The starting design was a 65-residue minibinder whose two helices lay against loops of its target, a DUF985 domain-containing protein.

Target sequence: MTQDRSGTGNSAVALIEQLRLQPHPEGGWYRETWRAGTQPGTGGERAAGTAILFLLRAGESSHWHRVDAEELWIWQAGDPLELRLAESDYAEVTSLRLGADVAQGEAPQGVVPTGHWQATRPLTPDEGAHGWSLVSCVVVPGFDFAGFELAPPGWEPGQDTSGQGTSEKGTPGQE

Starting design: MSEEERERIKEILERMIEILMERMEEVNDIMKREGSGSENAEEYRIEYFTNWLHAEFLVEILEAL

This is the structural model for those sequences.
């Protein structure tokens, strides 16, 4: 019997299989678990809401992306998760630590307003790491890939390097 | 490799990345017009992500120069 130093029972590979997750375009692993019906008077085919299970392994990330709806991140299990946000291409990045340890400043939930850039990654502790983070994500109105946008690879919002900025974005803390 | 050759290669890679990102934007616009339930939606989703992965690979090369 081989003993696992990270603990027993729940490797990321096992969870991906048990939860029947598949790769997500933004990174990580997901499965849609809920899709509401359409709402009268909304004029369309779009669900009123959707929910997924979403898992990131240590070293993985949800790449910078935005959606045309509000998104609620709900921490479920594993390591804490950093949720980074930016209101626009040029806005300052803010972050929220998602997790169960409220006494240590972790929030169990985080909201991404419509059209804000968002990215996430597990925060792997030095000791007792699970090696993965599991969340639920709820999107309202429901997720539609046509409203999904990945940022270019390597791009991050709010990057304005000194000495290279134009007047449009050259002043730190402005805009 | 000379500094001039390095810069020329960087310019080529940057242009290739731009072309891929422009096509991704075009594909996204098509999907917005046709809807995610259209008969070609799956093919457009595949093209979108394939282009993104190619751009990511080119960015890795660019950063190594």
């Amino acid at each position: 019997m081989t003993q696992d130093r990270s603990g027993t029972g729940n490797s990321a590979v096992a969870l991906i299989e048990q939860l029947r997750l598949q790769p997500h375009p933004e990174g990580g692993w997901y499965r849609e678990t809920w899709r509401a019906g359409t709402q009268p008077g909304t004029g369309g085919e779009r669900a009123a809401g959707t929910a997924i299970l979403f898992l990131l392994r240590a070293g993985e990330s949800s790449h910078w992306h935005r959606v045309d709806a509000e998104e609620l991140w709900i921490w479920q299990a594993g390591d804490p998760l950093e949720l980074r946000l930016a209101e626009s291409d040029y806005a300052e990045v803010t972050s929220l630590r998602l997790g169960a340890d409220v006494a240590q400043g972790e929030a169990p939930q985080g909201v991404v307003p419509t059209g804000h850039w968002q990215a996430t990654r597990p925060l792997t502790p030095d000791e007792g790491a699970h090696g993965w983070s599991l969340v639920s994500c709820v999107v309202v109105p429901g997720f539609d890939f046509a409203g999904f946008e990945l940022a270019p690879p390597g791009w991050e919002p709010g990057q304005d390097t000194s000495g290279q900025g134009t007047s449009e974005k050259g002043t730190p803390g402005q805009e | 490799m000379s500094e001039e050759e390095r810069e020329r290669i960087k310019e080529i890679l940057e242009r290739m990345i731009e072309i891929l990102m422009e096509r991704m934007e075009e594909v996204n616009d098509i999907m917005k017009r046709e809807g995610s339930g259209s008969e070609n939606a799956e093919e457009y989703r595949i093209e979108y992500f394939t282009n993104w992965l190619h751009a990511e690979f080119l960015v890795e090369i660019l950063e190594a120069l």

On the binder's second helix, R45, Y48 and F49 gathered around target F145, while W52, A55, E56 and V59 met target P153. Binder Y48 and W52 also hydrogen-bonded to the target backbone, at L150 and A151 respectively. The first helix and the loop after it added contacts between target D144 and P152. All structures and binding changes described here were computed, and none was measured in the laboratory.

## Variant 1: M21V and W52F

M21V shortened a first-helix residue that rested on target P152. W52F replaced the indole that touched target H63, L150 and P153 and bonded to the A151 backbone. The variant was predicted to bind far more weakly than the start, which remained the working design. No reliable pose emerged. Phenylalanine lacks the indole's hydrogen-bond donor and some of its surface, a plausible cost, although neither substitution was tested alone.

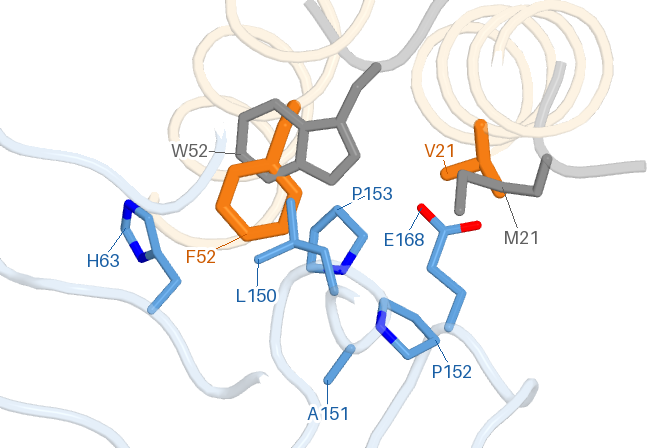
W52F and M21V, with old side chains in gray, new ones in orange and target residues, including H63 and L150 to P153, in blue. Here and below, any dashes link polar atoms that lie close in one sampled model; the description keeps to bonds found in a majority of the models.

## Variant 2: M31F and S36Q

Binder M31, which lay against target F145, became phenylalanine, and loop residue S36, which hydrogen-bonded to target D144, became glutamine. The pair came out behind in the prediction and was dropped. F31 reached target F145 and A146, and Q36 touched target D144 and bonded to the F145 backbone. However, binder N28 lost its bond to the target F148 backbone, suggesting that the larger residues disturbed the local fit.

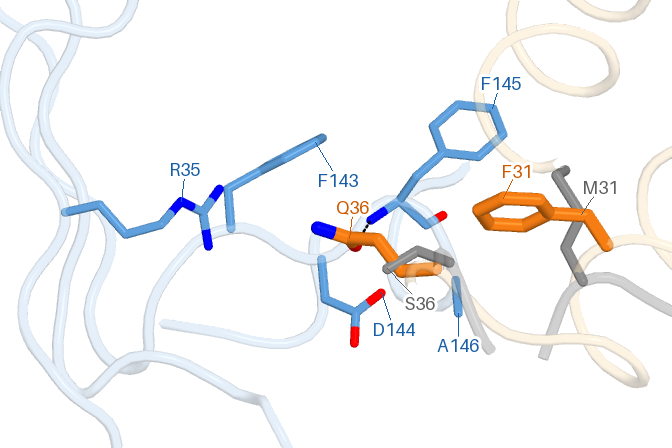
M31F and S36Q beside target D144, F145 and A146.

## Variant 3: Y48R and F49M

These substitutions removed neighboring rings from the second helix. Both had touched target F145 and L150, with Y48 bonding to the L150 backbone and F49 also reaching target P25 and F148. Predicted binding was much weaker, and the start was retained. The variant could not be placed with confidence, but flexible chains, one of them charged, may have covered this nonpolar patch poorly.

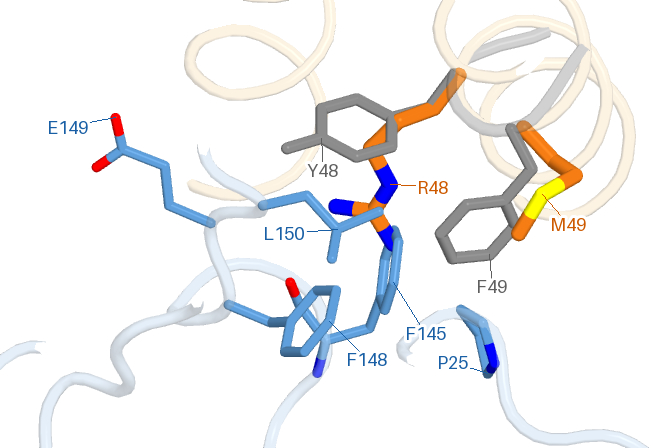
Y48R and F49M laid onto the earlier pose, near target P25, F145, F148 and L150.

## Variant 4: M21I and S36K

M21I put a branched side chain where methionine met target P152, and S36K replaced the serine bonded to target D144. This variant was predicted to bind more weakly and was set aside. Its pose was uncertain, leaving no evidence that the lysine paired with the target aspartate and no contacts to explain the loss.

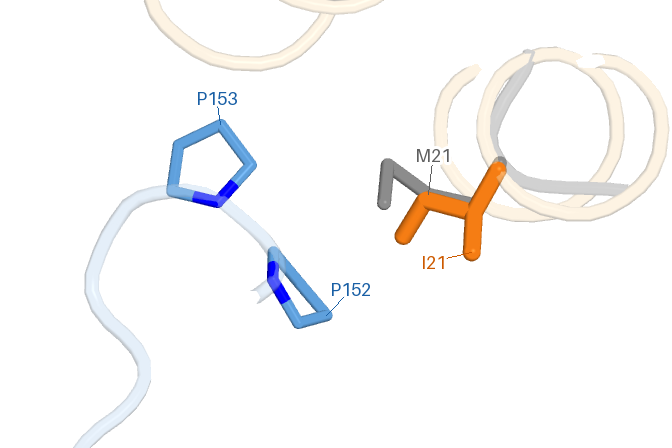
M21I laid onto the earlier pose, beside target P152 and P153.

## Variant 5: M31E, Y48H and E56D

M31E and Y48H made two of the binder's contacts with target F145 more polar, while E56D shortened a residue lying on target P153. The combination fell far behind in the prediction and was discarded. There was no dependable pose to inspect. A carboxylate and an imidazole would probably pay more to shed water against a phenyl ring than the residues they replaced.

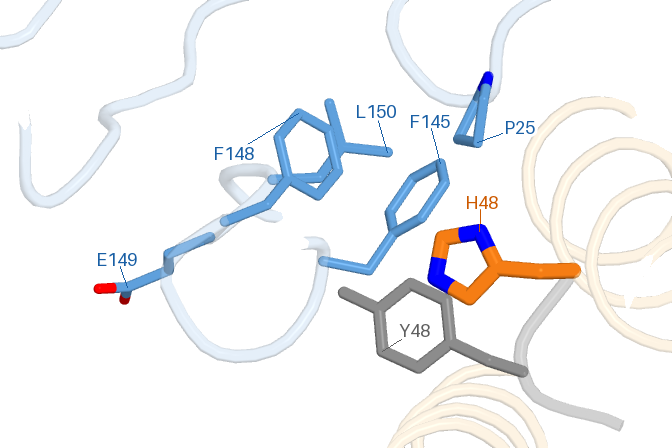
Y48H with target F145, F148 and L150.

## Variant 6: N28M and L53K

On the first helix, N28M removed an amide that bonded to the target F148 backbone. On the second, L53K changed a residue with no persistent target contact. The variant was predicted to bind more tightly and became the working design.

M28 settled against target F145 and A146, and binder S36 gained a bond to the A146 backbone, while K53 found no regular partner. Nonpolar packing at position 28 may have outweighed the lost hydrogen bond, though its effect was not separated from that of L53K.

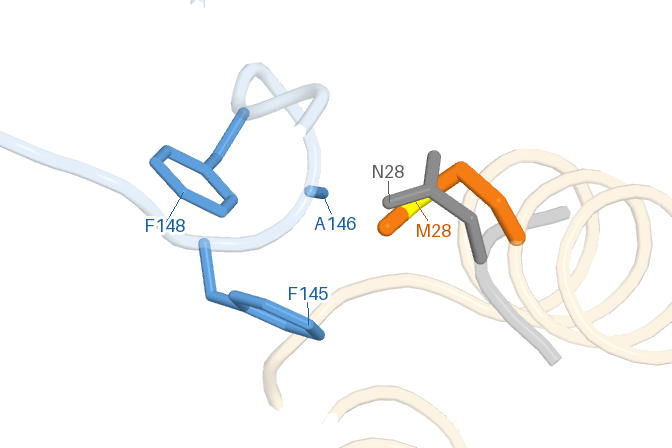
N28M beside target F145, A146 and F148.

## Variant 7: M21R, M28E and V59A

Charges replaced binder M21, on target P152, and M28, on target F145 and A146, while V59A trimmed a contact with target P153. The prediction put this variant behind the working design, which was kept. The binder adopted a different pose, with E28 against target P23 and W29 and neither R21 nor A59 steadily engaged. Losing so much nonpolar surface probably made the original placement less favorable.

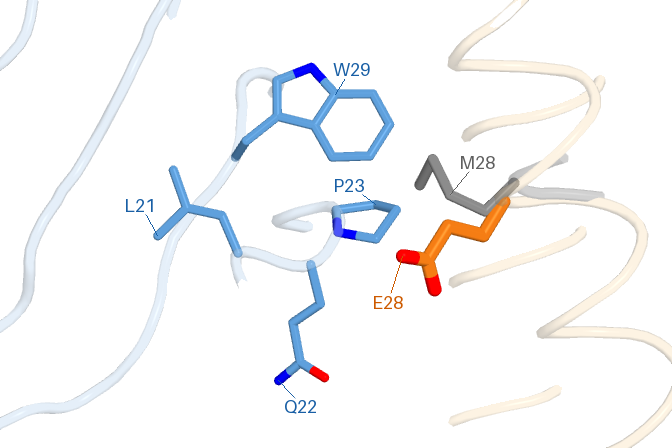
M28E near target P23 and W29, with the old binder laid onto the new pose.

## Variant 8: A55K

Binder A55 presented its methyl group to target P153. With lysine there as the sole substitution, the design was predicted to bind far more weakly, so alanine stayed. No well-defined complex resulted. The likely reason was that the helix approached the proline too closely to accommodate a long, charged side chain.

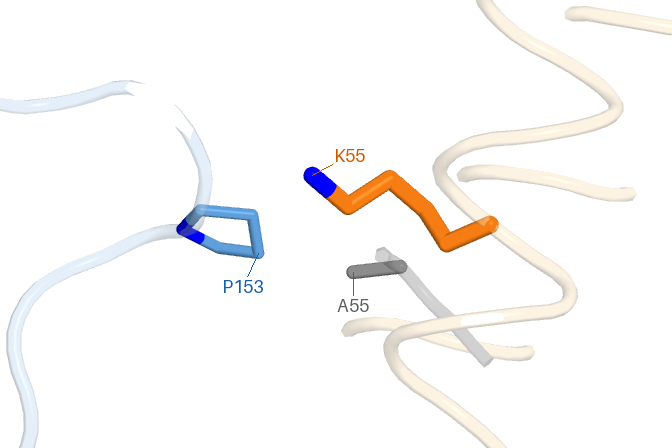
A55K beside target P153.

## Variant 9: K53Y

K53Y placed a ring at a second-helix position that had no lasting contact with the target. Predicted binding was essentially unchanged, and lysine was retained. The tyrosine lay against target P25 and hydrogen-bonded to its backbone. These added contacts did not explain the level result, though the cost of desolvating the new partners may have offset them.

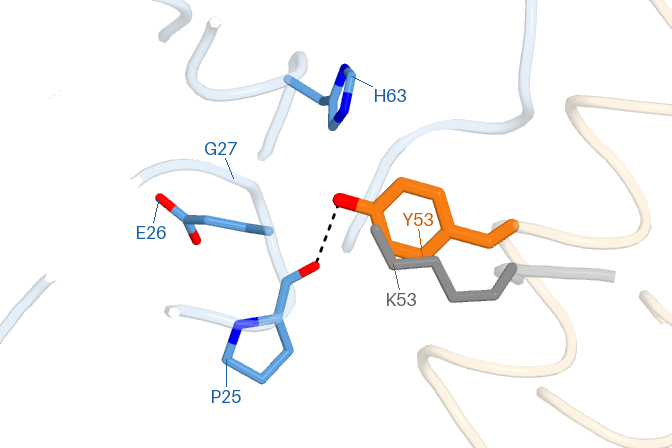
K53Y with target P25, E26, G27 and H63.

## Variant 10: R45W

Binder R45, which leaned on target F145, was exchanged for tryptophan. The variant came out behind in the prediction and was not carried forward. W45 touched target H24, P25, F145 and F148, but the pose shifted. Binder F49 lost target F145, binder A55 lost target P153, and the bond from binder S36 to target A146 disappeared. The bulky indole seemed to win its contacts at the expense of the wider interface.

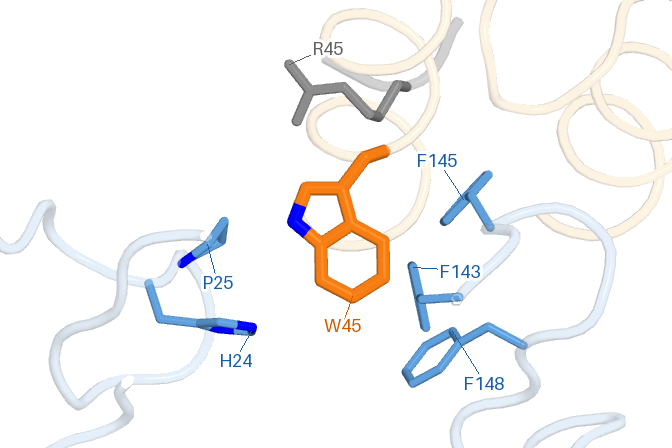
R45W among target H24, P25, F145 and F148.

## Variant 11: M31Y

M31Y replaced a first-helix methionine that touched target F145. The variant was predicted to bind more tightly, and the substitution joined N28M and L53K in the working design. Y31 covered target A146 as well as F145, while binder S36 lost its hydrogen bonds to target D144 and A146, which were evidently dispensable here.

The broad ring may have suited this surface. Phenylalanine had reached the same residues in variant 2 and fared worse, however, so the hydroxyl or the different residues at binder positions 28 and 36 could also have mattered.

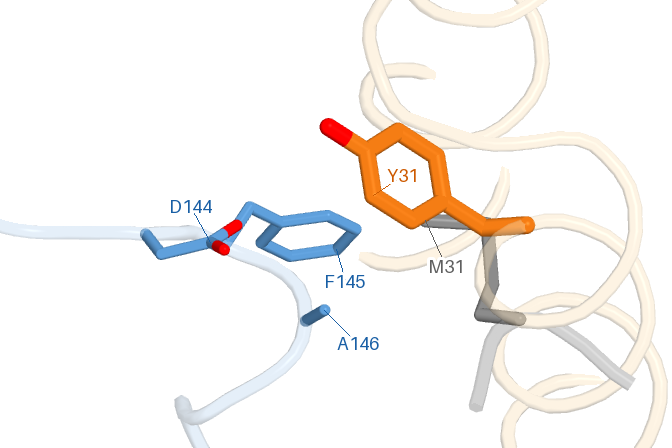
M31Y beside target D144, F145 and A146.

## Variant 12: Y31F and F49L

Y31F removed the hydroxyl from the ring on target F145 and A146, and F49L shrank the residue spanning target P25, F145, F148 and L150. Weaker binding was predicted, and neither was adopted. F31 kept the tyrosine's partners, whereas L49 held only target P25. Either the missing hydroxyl or the reduced packing could have been responsible.

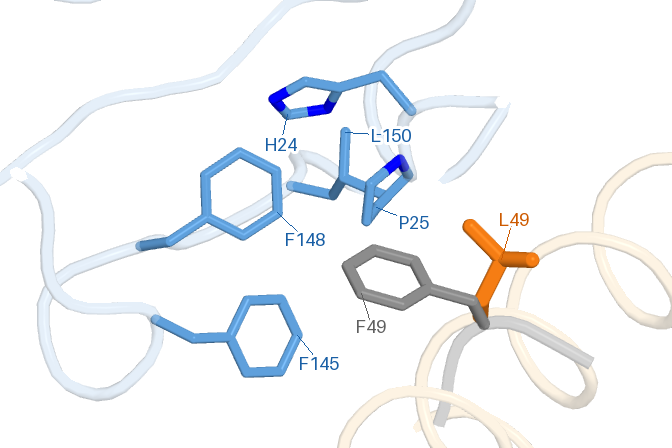
F49L with target P25, F145, F148 and L150.

## Variant 13: M24I, R45L and F49D

M24I altered a first-helix residue with no regular target partner, R45L changed a contact with target F145, and F49D put an acid where the ring met target P25, F145, F148 and L150. The variant came out far behind in the prediction and was dropped. Its placement was unresolved. Burying aspartate among nonpolar residues was the most obvious liability, though the other substitutions may have contributed.

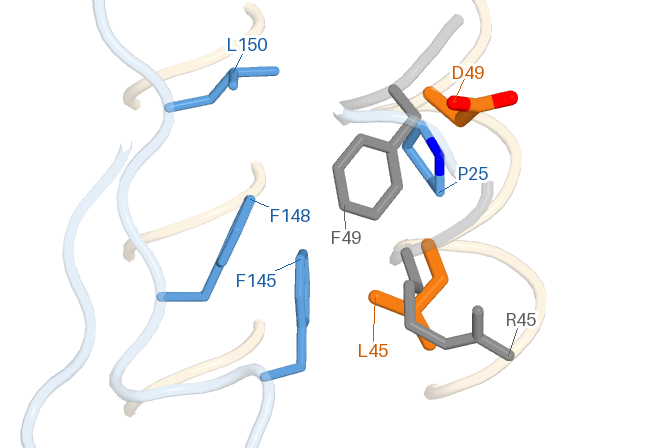
F49D and R45L laid onto the earlier pose, near target P25, F145, F148 and L150.

## Variant 14: E60D

E60D shortened a second-helix acid that made no consistent target contact. The prediction was about level with that for the working design, which kept glutamate. D60 was likewise unengaged, and preserving the charge at such a position presumably left little for the target to sense.

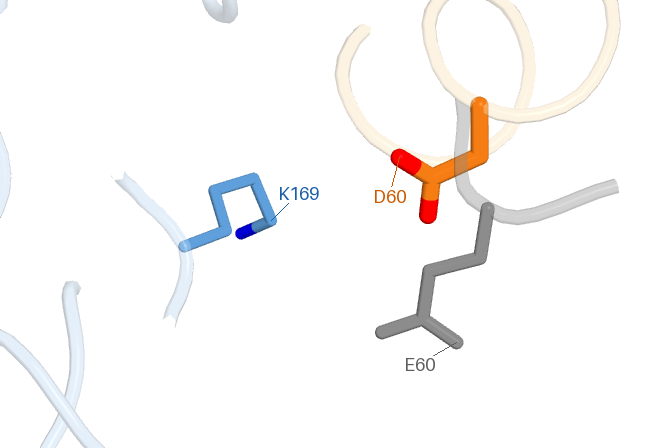
E60D with target K169.

## Variant 15: M21V and E56D

M21V shortened the residue on target P152. E56D shortened one that touched target P153 and, in the working design, hydrogen-bonded to target H63. The variant was predicted to bind about as tightly as before and was not adopted. Each new residue kept its proline contact, but the bond to H63 was lost. This tolerance suggested that the large losses in variants 1 and 5 owed more to their other substitutions, although the background had since changed.

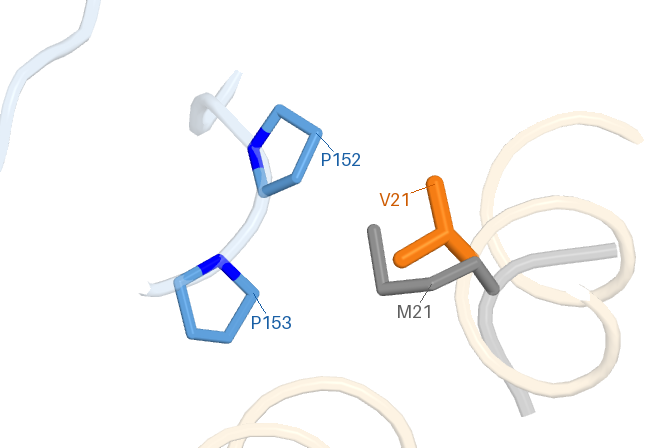
M21V beside target P152 and P153.

## Variant 16: R45Q and F49I

R45Q removed a charge next to target F145, and F49I replaced the ring lying among target P25, F145, F148 and L150. The pair made no appreciable difference in the prediction, and the working design stood. Q45 still touched target F145, while I49 retained only target P25. A ring at position 49 was therefore not essential in this combination, and the similar loss of contacts could not by itself explain variant 12.

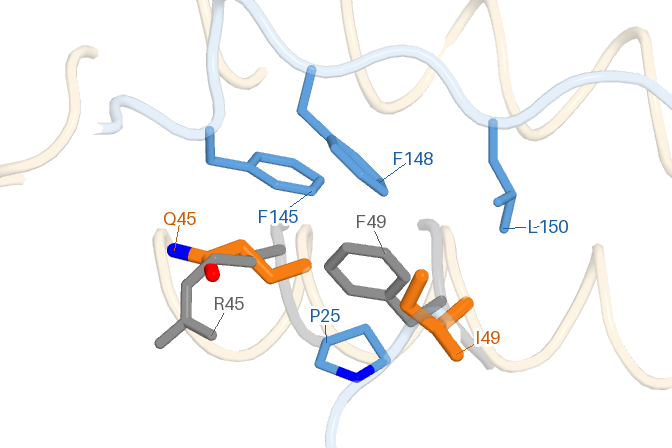
F49I and R45Q with target P25, F145, F148 and L150.

## Variant 17: R45K, Y48R and F49D

All three binder positions bordered target F145. R45K conserved a charge, whereas Y48R and F49D exchanged rings for charged groups, removing the tyrosine bonded to the target L150 backbone. The variant was predicted to bind much more weakly and was discarded. No trustworthy pose was obtained, but the result agreed with variants 3 and 13 in suggesting that charge suited neither position 48 nor 49.

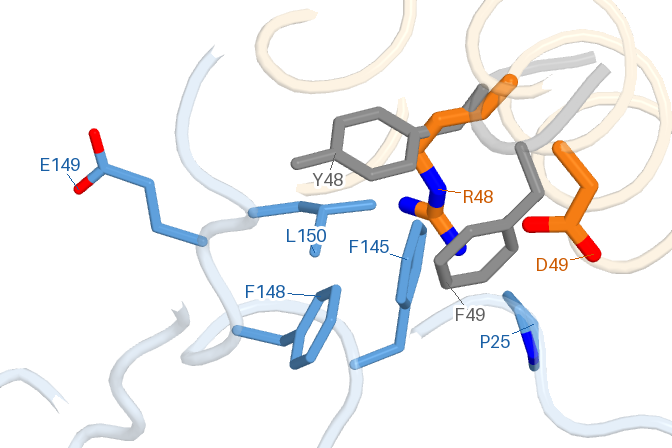
Y48R and F49D laid onto the earlier pose, near target P25, F145, F148 and L150.

## Variant 18: M28F, Y31V and F49Y

M28F enlarged and Y31V shrank the residues covering target F145 and A146, while F49Y added a hydroxyl to the ring facing target P25, F145, F148 and L150. In the prediction this variant trailed far behind, and it went no further. Without a credible pose, the cause remained open. The side chains were still largely nonpolar, so a mismatch of shape was one possibility.

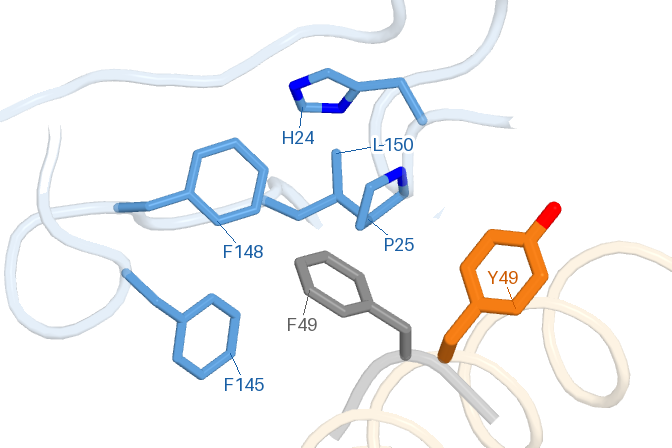
F49Y among target H24, P25, F145, F148 and L150.

## Variant 19: I19E, E60D and E63N

I19E introduced an acid on the first helix, while E60D shortened one and E63N removed one on the second. None of the old residues had steadily touched the target. The variant came out ahead in the prediction and became the working design. The new residues made no steady contacts either, so direct packing did not explain the gain. An indirect effect on the helices or their charge distribution was possible, and E60D alone had been neutral.

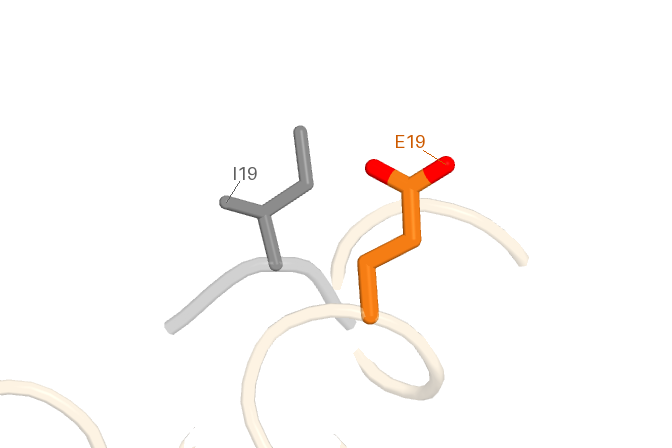
I19E on the binder, with no target residue close enough to be drawn.

## The resulting design and its interface

Variant 19 was the best design overall. It carried I19E, N28M, M31Y, L53K, E60D and E63N, had a confidently modelled interface, and was predicted to bind far more tightly than the start.

Final design: MSEEERERIKEILERMIEELMERMEEVMDIYKREGSGSENAEEYRIEYFTNWKHAEFLVDILNAL

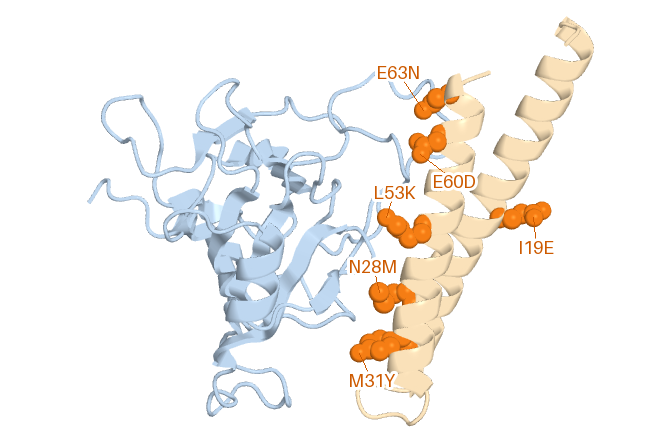
The whole final complex, with the target in pale blue, the binder in pale orange and side chains that differ from the start as orange spheres.

The predictions favored close, largely nonpolar coverage of the target loop from F145 to P153. At target F145 and A146, they preferred binder M28 and Y31, of which only the tyrosine was shown to help on its own. Binder Y48 and W52 combined aromatic packing with hydrogen bonds to the target backbone. Every variant that replaced either fell far behind, although each carried other substitutions too. Binder position 49 appeared to need a nonpolar side chain, with phenylalanine reaching most widely and isoleucine tolerated alongside Q45. Against target P153, the small A55 was strongly preferred to lysine, while binder positions 21 and 56 accepted shorter residues of similar character.

The predictions disfavored variants that brought charge to binder positions 28, 31, 48, 49 or 55, or the bulk of tryptophan to position 45. Extra contacts were no assurance of tighter predicted binding, and they seemed most useful when the existing packing on target F145, L150 and P153 stayed in place.